# A helical minibinder against a superoxide dismutase maturation protease

The binder covers a patch of exposed tryptophans, bordered by a glutamate and a polar loop, on the nickel-type superoxide dismutase maturation protease from Streptosporangiaceae. Every structure and outcome here is computed, and none has been checked by experiment.

Target sequence: MRVRVEGESMSPALRPGDWLVVRRRARVRPGDVVVARLPGDSATMIVKRAAWADGDGWWLESDNQRAPGRRDSWDFGAVSASLVVGRVLFRYWPPRRGALRRAGH

The starting binder has 73 residues: QPSAPFAELTMYEHLKKRLPGNGRARRRFRARLARVAREVEEAAAGGPLTEEQRKEFRRKFHEIYLEWREAAA

Predicted complex (target, then binder):
Amino acid sequence: MRVRVEGESMSPALRPGDWLVVRRRARVRPGDVVVARLPGDSATMIVKRAAWADGDGWWLESDNQRAPGRRDSWDFGAVSASLVVGRVLFRYWPPRRGALRRAGH
Amino acid sequence: QPSAPFAELTMYEHLKKRLPGNGRARRRFRARLARVAREVEEAAAGGPLTEEQRKEFRRKFHEIYLEWREAAA
């Protein structure tokens, strides 16, 4: 599955226009980047970092807490595992040296 | 003596684990987190938290976390 990043909420690790390779239904661990459906609007997909497991779901966070229009678990709480579409494996395009993984994850 | 965790107390434990290193800054942010956690326990003693209370506690934890990230940068 390929996904294009929109907005600045995952900057600097992911920037607008980045193309991602996503493994659907992959196991998620703390520090992974995931694609999930927005709670309350399952037609909208979001890209967030899985911070910790919370019940049967995940606390999902934007890397850039100052991004305009940012919404994550600080706004809507933990996200059910059923809404997590998959794990981002890597940025396919453009070619750029940037850590997808975060220090300390 | 662990109490039954509310989601907000689980959040406190995770944020406490995120405080890097040692020193005065870490102690300050930990103390601020602990104060909010006590407010959660006090509010929950009167019954289940309302959704409005949950949002307010989440906001308080979020502010501390953001300030800590700025101080650690």

Binder helix 1 lays M11, H14, L15 and R18 against target W52, with M11 also reaching target W59 and W74, and R18 pairing with target E61. On binder helix 3, R58, H62 and Y65 meet target W74, while H62, L66, R69 and E70 line the target loop carrying D63, Q65 and R66. Each step mutates the parent, meaning the best design so far, and is judged against it.

## Helix 1 against the tryptophans

Step 1 is H14Y, which, put simply, is predicted to make the binder stick less tightly. The tyrosine keeps the histidine's contact with target W52 and adds target A51, while binder Y65 gains a hydrogen bond to target E61. However, binder R18 loses both W52 and its salt bridge with E61. The larger ring may displace that arginine at a cost the new contacts cannot repay. H14 stays.

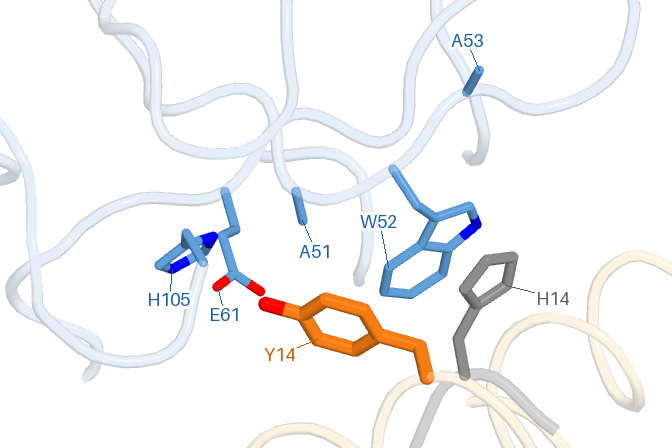
H14Y near target A51, W52 and E61, with the old side chain in gray, the new one in orange and target residues in blue. In every panel, a dashed line is a polar contact in that particular model; some don't hold up in repeat predictions, and the text doesn't count them.

Step 2, M11I, is predicted to benefit binding. Methionine touches target W52, W59 and W74; isoleucine keeps only W59 and W74, and binder R58 now also rests against target G77. A compact, branched side chain has less freedom to lose on binding, which may suit these flat rings better than a longer reach does. M11I joins the parent.

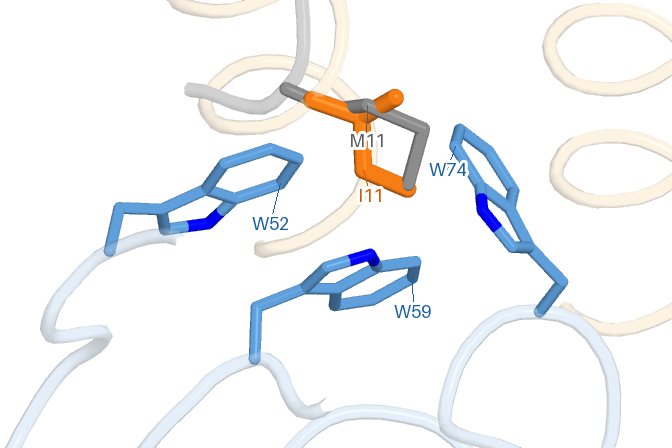
M11I with target W52, W59 and W74.

## Both helices, from the loop to the tryptophans

In step 3, the predicted effect of R69L on binding is positive. In the parent, this helix 3 arginine only grazes target D63 and Q65, whereas leucine settles against Q65. Elsewhere, binder T10 picks up target W52 and binder F61 picks up target W74. Leucine probably helps by covering the glutamine's nonpolar stem, and it also removes a positive charge that lies near target R102 in the starting model. R69L is kept.

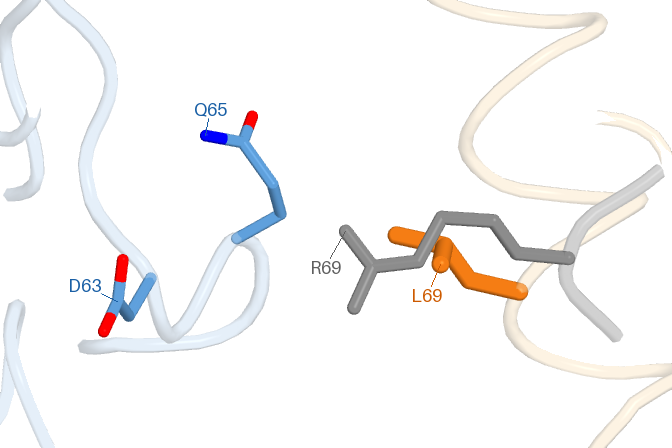
R69L with target D63 and Q65.

The step 4 mutant, I11Y+H14F+L15I, should bind far less avidly than the parent. These helix 1 positions normally cover target W52, W59 and W74, but the mutant cannot be placed reliably on the target. Two new aromatic rings might crowd the tryptophans, although no single mutation can be blamed. The parent stands.

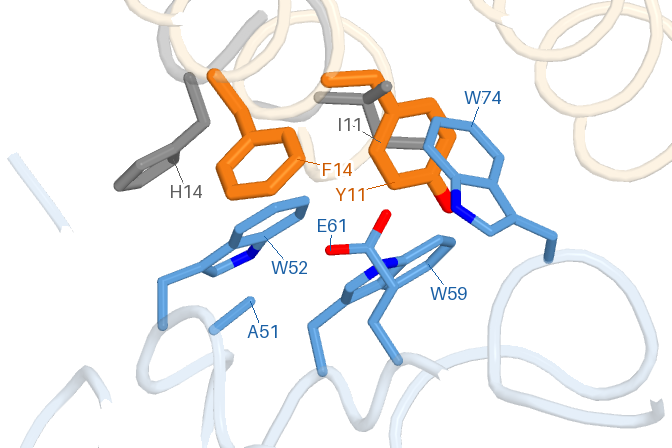
I11Y and H14F with target W52, W59 and W74.

Step 5, H62I, is expected to loosen the binder's grip. On helix 3, the histidine both hydrogen-bonds to target Q65 and leans on target W74. Isoleucine touches both but cannot make the hydrogen bond, and the contacts from binder F61 to W74 and binder L69 to Q65 disappear. The position seems to need polarity as well as a fitting shape, so H62 stays.

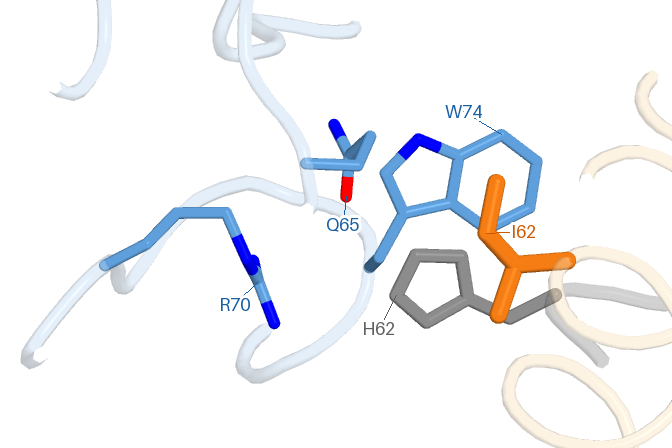
H62I with target Q65, R70 and W74.

Applied to this binder in step 6, L15V+R58D+E70K is predicted to be severely detrimental, and no dependable bound arrangement emerges. In the parent, L15 touches target W74, R58 lies against target W59 and G77 while hydrogen-bonding to the backbone of target D75, and E70 pairs with target R66. Valine and aspartate shorten the first two side chains, and lysine puts a positive charge opposite an arginine. Any of these could contribute, and none is kept.

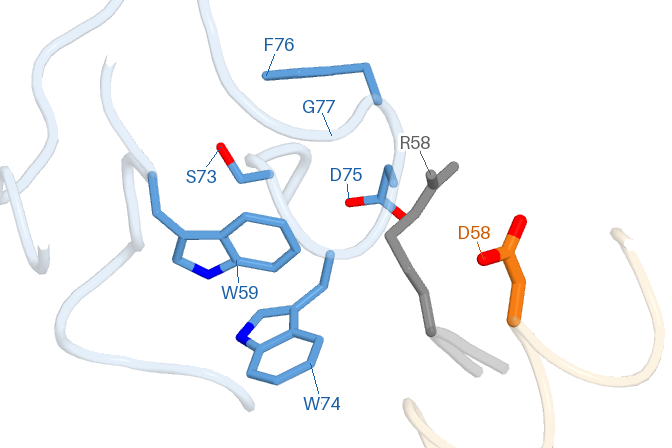
R58D, overlaid on the parent's pose, with target W59, W74, D75 and G77.

In step 7, the computed effect of L15R is strongly negative. The helix 1 leucine lies against target W74, but the arginine turns to target W52 and forms a salt bridge with target E61, which binder R18 then loses. The likely lesson is that this salt bridge merely replaces an existing one while a hydrophobic contact is sacrificed. L15 stays.

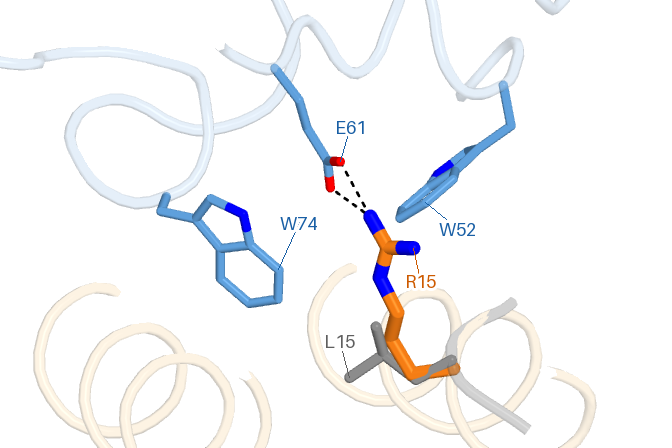
L15R with target W52, E61 and W74.

## Helix 3 along the target's loop

The step 8 mutant, L69N, should bind less avidly than the parent. Leucine covers target Q65, whereas asparagine makes no lasting contact with the target. An amide could in principle hydrogen-bond to glutamine, but this one appears to give up nonpolar surface without finding a partner. It is dropped.

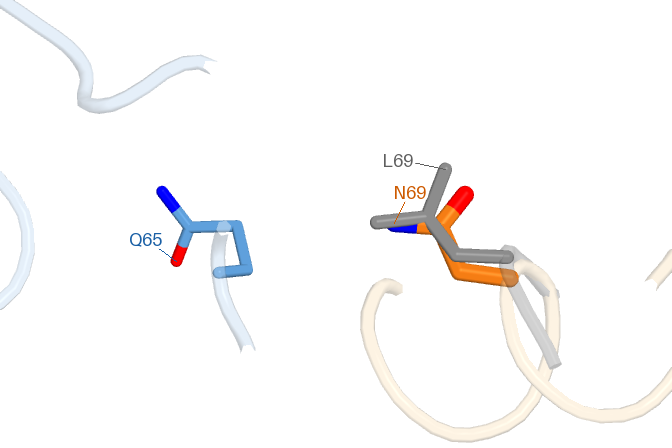
L69N with target Q65.

Put simply, step 9, L69E, is predicted to weaken binding. Glutamate only brushes target Q65 and R66 and forms no salt bridge with the arginine, so leucine's contact with Q65 goes largely unreplaced. Together with the arginine and asparagine results, this suggests that the position favors a nonpolar side chain despite its polar surroundings. L69 stays.

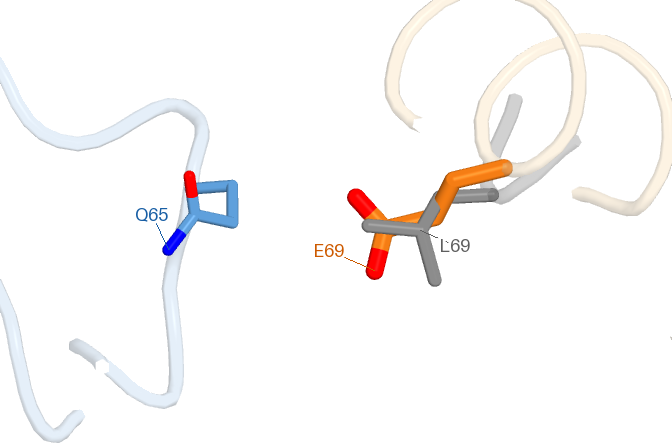
L69E with target Q65.

Step 10, H14Q+H62Q+L66Y, is predicted to be detrimental to binding. Binder Q14 still touches target W52, and binder Q62 preserves the histidine's hydrogen bond to target Q65 and contact with target W74. Binder Y66 touches W74 as well as Q65, and binder R58 gains a hydrogen bond to the W74 backbone. The visible loss is binder L69's contact with Q65. That may outweigh the gains, but it cannot be assigned to one mutation. The parent is unchanged.

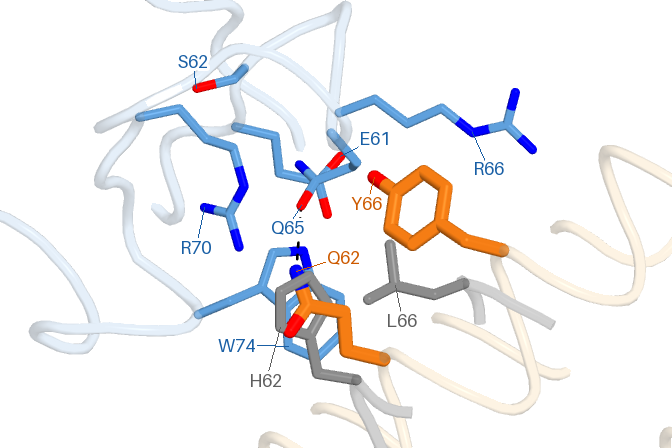
H62Q and L66Y with target Q65, R66 and W74.

In step 11, the modelled effect of L69I is roughly neutral. Isoleucine rests against target Q65 as leucine does, suggesting that nonpolar bulk matters more here than where the side chain branches. With no clear gain, L69 is retained.

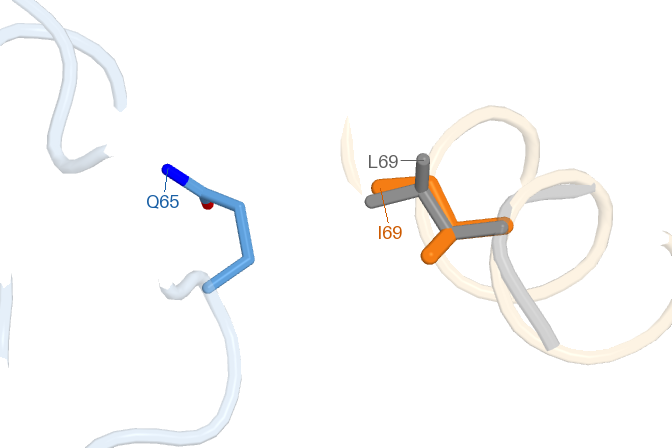
L69I with target Q65.

The step 12 mutant, L66I, should bind about as well as the parent. This position sits about one helical turn before binder L69, and either isomer lies against target Q65, presumably offering similar nonpolar cover. L66 is retained.

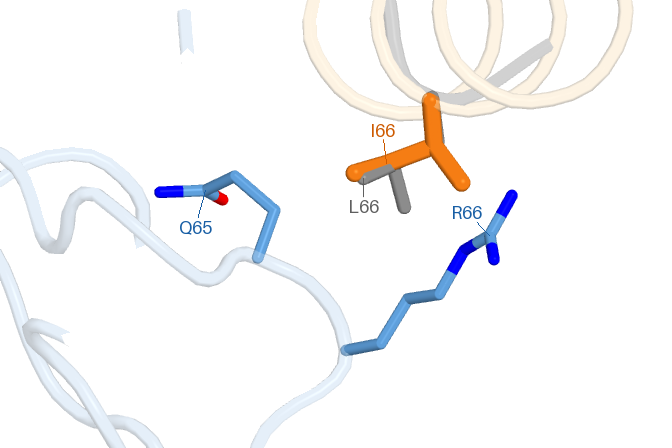
L66I with target Q65 and R66.

## The interface and its periphery

Step 13, F6R+H14Q+R30A, is predicted to make the binder stick more tightly. Glutamine at binder position 14 touches target W52, as histidine does. Position 6 on helix 1 and position 30 on helix 2 make no sustained target contact before or after, so the contacts do not explain the gain. H14Q also appears in the unfavorable step 10 and is never tested alone, so the credit belongs to the group. All three mutations enter the parent.

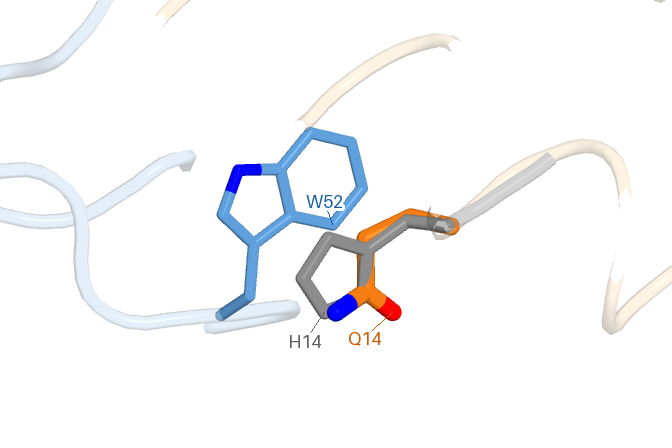
H14Q with target W52.

In step 14, L15F+R18Y+R58P is predicted to be highly detrimental, leaving the binder's position on the target uncertain. Phenylalanine enlarges the side chain facing target W74, and tyrosine cannot reproduce R18's salt bridge with target E61. Proline lacks R58's reach toward target W59, D75 and G77, and may also distort helix 3. These plausible causes cannot be separated, and the set is discarded.

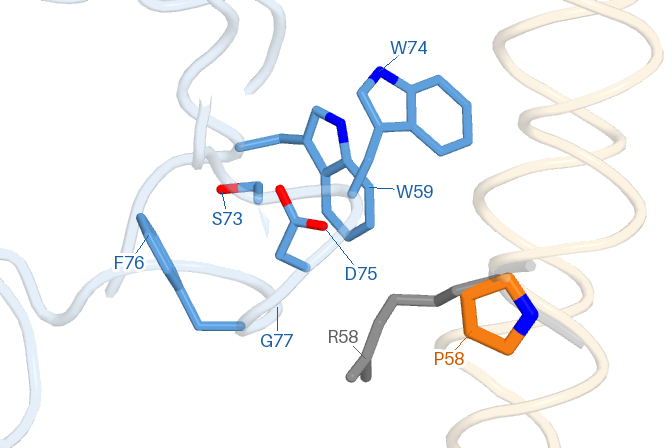
R58P with target W59, W74, D75 and G77.

In step 15, the expected effect of I11T+L66Y+L69F is strongly negative, and modelling yields no trustworthy complex. Threonine makes the side chain against target W59 and W74 smaller and more polar. Aromatic rings replace both leucines beside target Q65, including L69, whose backbone also hydrogen-bonds to target R66 in this parent. Lost hydrophobic cover, crowding at the loop or both could be responsible. The parent stands.

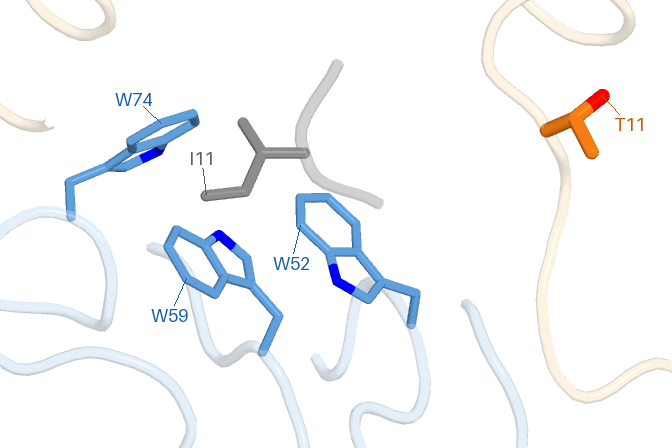
I11T, overlaid on the parent's pose, with target W52, W59 and W74.

The step 16 mutant, E70D, should bind much as the parent does. Near the end of helix 3, aspartate keeps glutamate's salt bridge with target R66, probably because the flexible arginine can accommodate a shorter partner. E70 is retained.

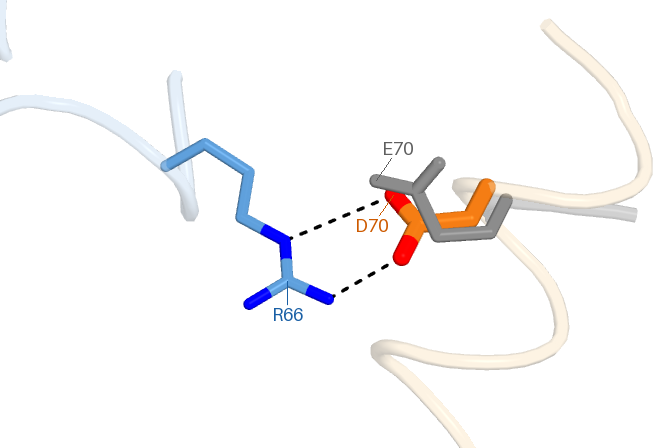
E70D with target R66.

Put simply, step 17, P5G+Y12A+E67A, is predicted to tighten binding. These binder positions lie in the N-terminal loop, helix 1 and helix 3, respectively, and none holds a persistent target contact before or after. Nevertheless, binder I11 gains target W52 and binder Y65 gains target Q65. The smaller side chains may let the helices settle differently, an indirect effect that cannot be traced to one mutation. All three are kept.

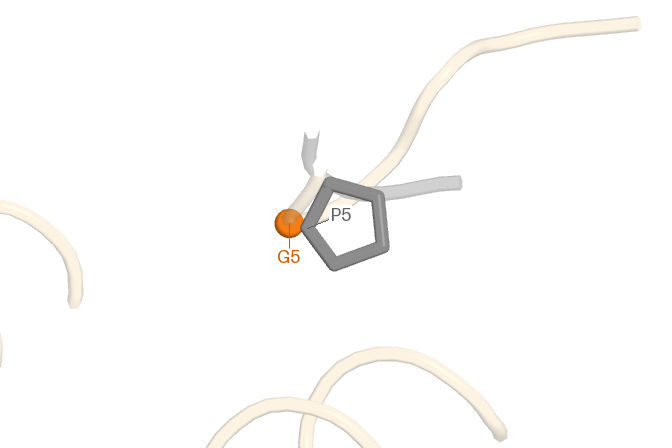
P5G, with no target residue close enough to be drawn.

## The resulting complex

The best design overall comes from step 17 and carries P5G+F6R+M11I+Y12A+H14Q+R30A+E67A+R69L. It is predicted to bind far better than the starting design, and its interface is modelled with confidence.

Final sequence: QPSAGRAELTIAEQLKKRLPGNGRARRRFAARLARVAREVEEAAAGGPLTEEQRKEFRRKFHEIYLAWLEAAA

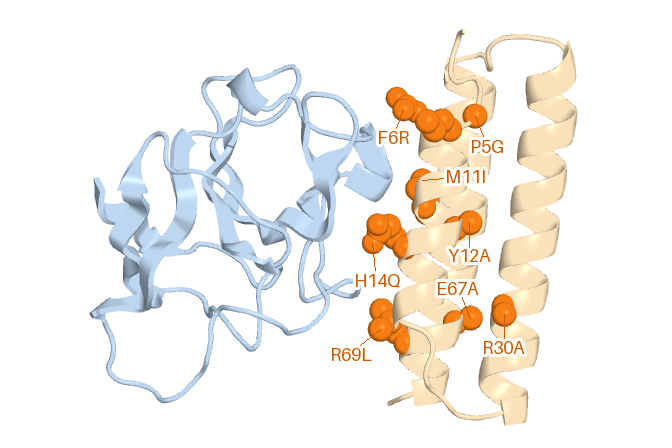
The whole final complex, with the target in pale blue, the binder in pale orange and side chains that differ from the start as orange spheres.

## What this target wants

The predictions favor close nonpolar cover of target W52, W59 and W74. Isoleucine at binder position 11 reaches all three in the final design. Binder L15, F61 and Y65 meet W74, while binder T10 and Q14 border W52.

Around this patch, the favored design keeps specific polar contacts. Binder R18 pairs with target E61, and binder R58 spans target W59 and G77 while hydrogen-bonding to the target's D75 backbone. Binder H62 links target W74 with a hydrogen bond to target Q65. At the loop, the predictions favor leucine or isoleucine at binder positions 66 and 69 against Q65, and accept either acidic residue at position 70 opposite target R66.

They disfavor tyrosine at binder position 14 and arginine at 15, both of which cost R18 its salt bridge. They also disfavor isoleucine at 62 and the polar or charged residues tried at 69. Every combination that changes several contact residues at once fares worse, so such changes are best tested singly. Positions outside the interface also deserve attention, since mutating them can improve predicted binding.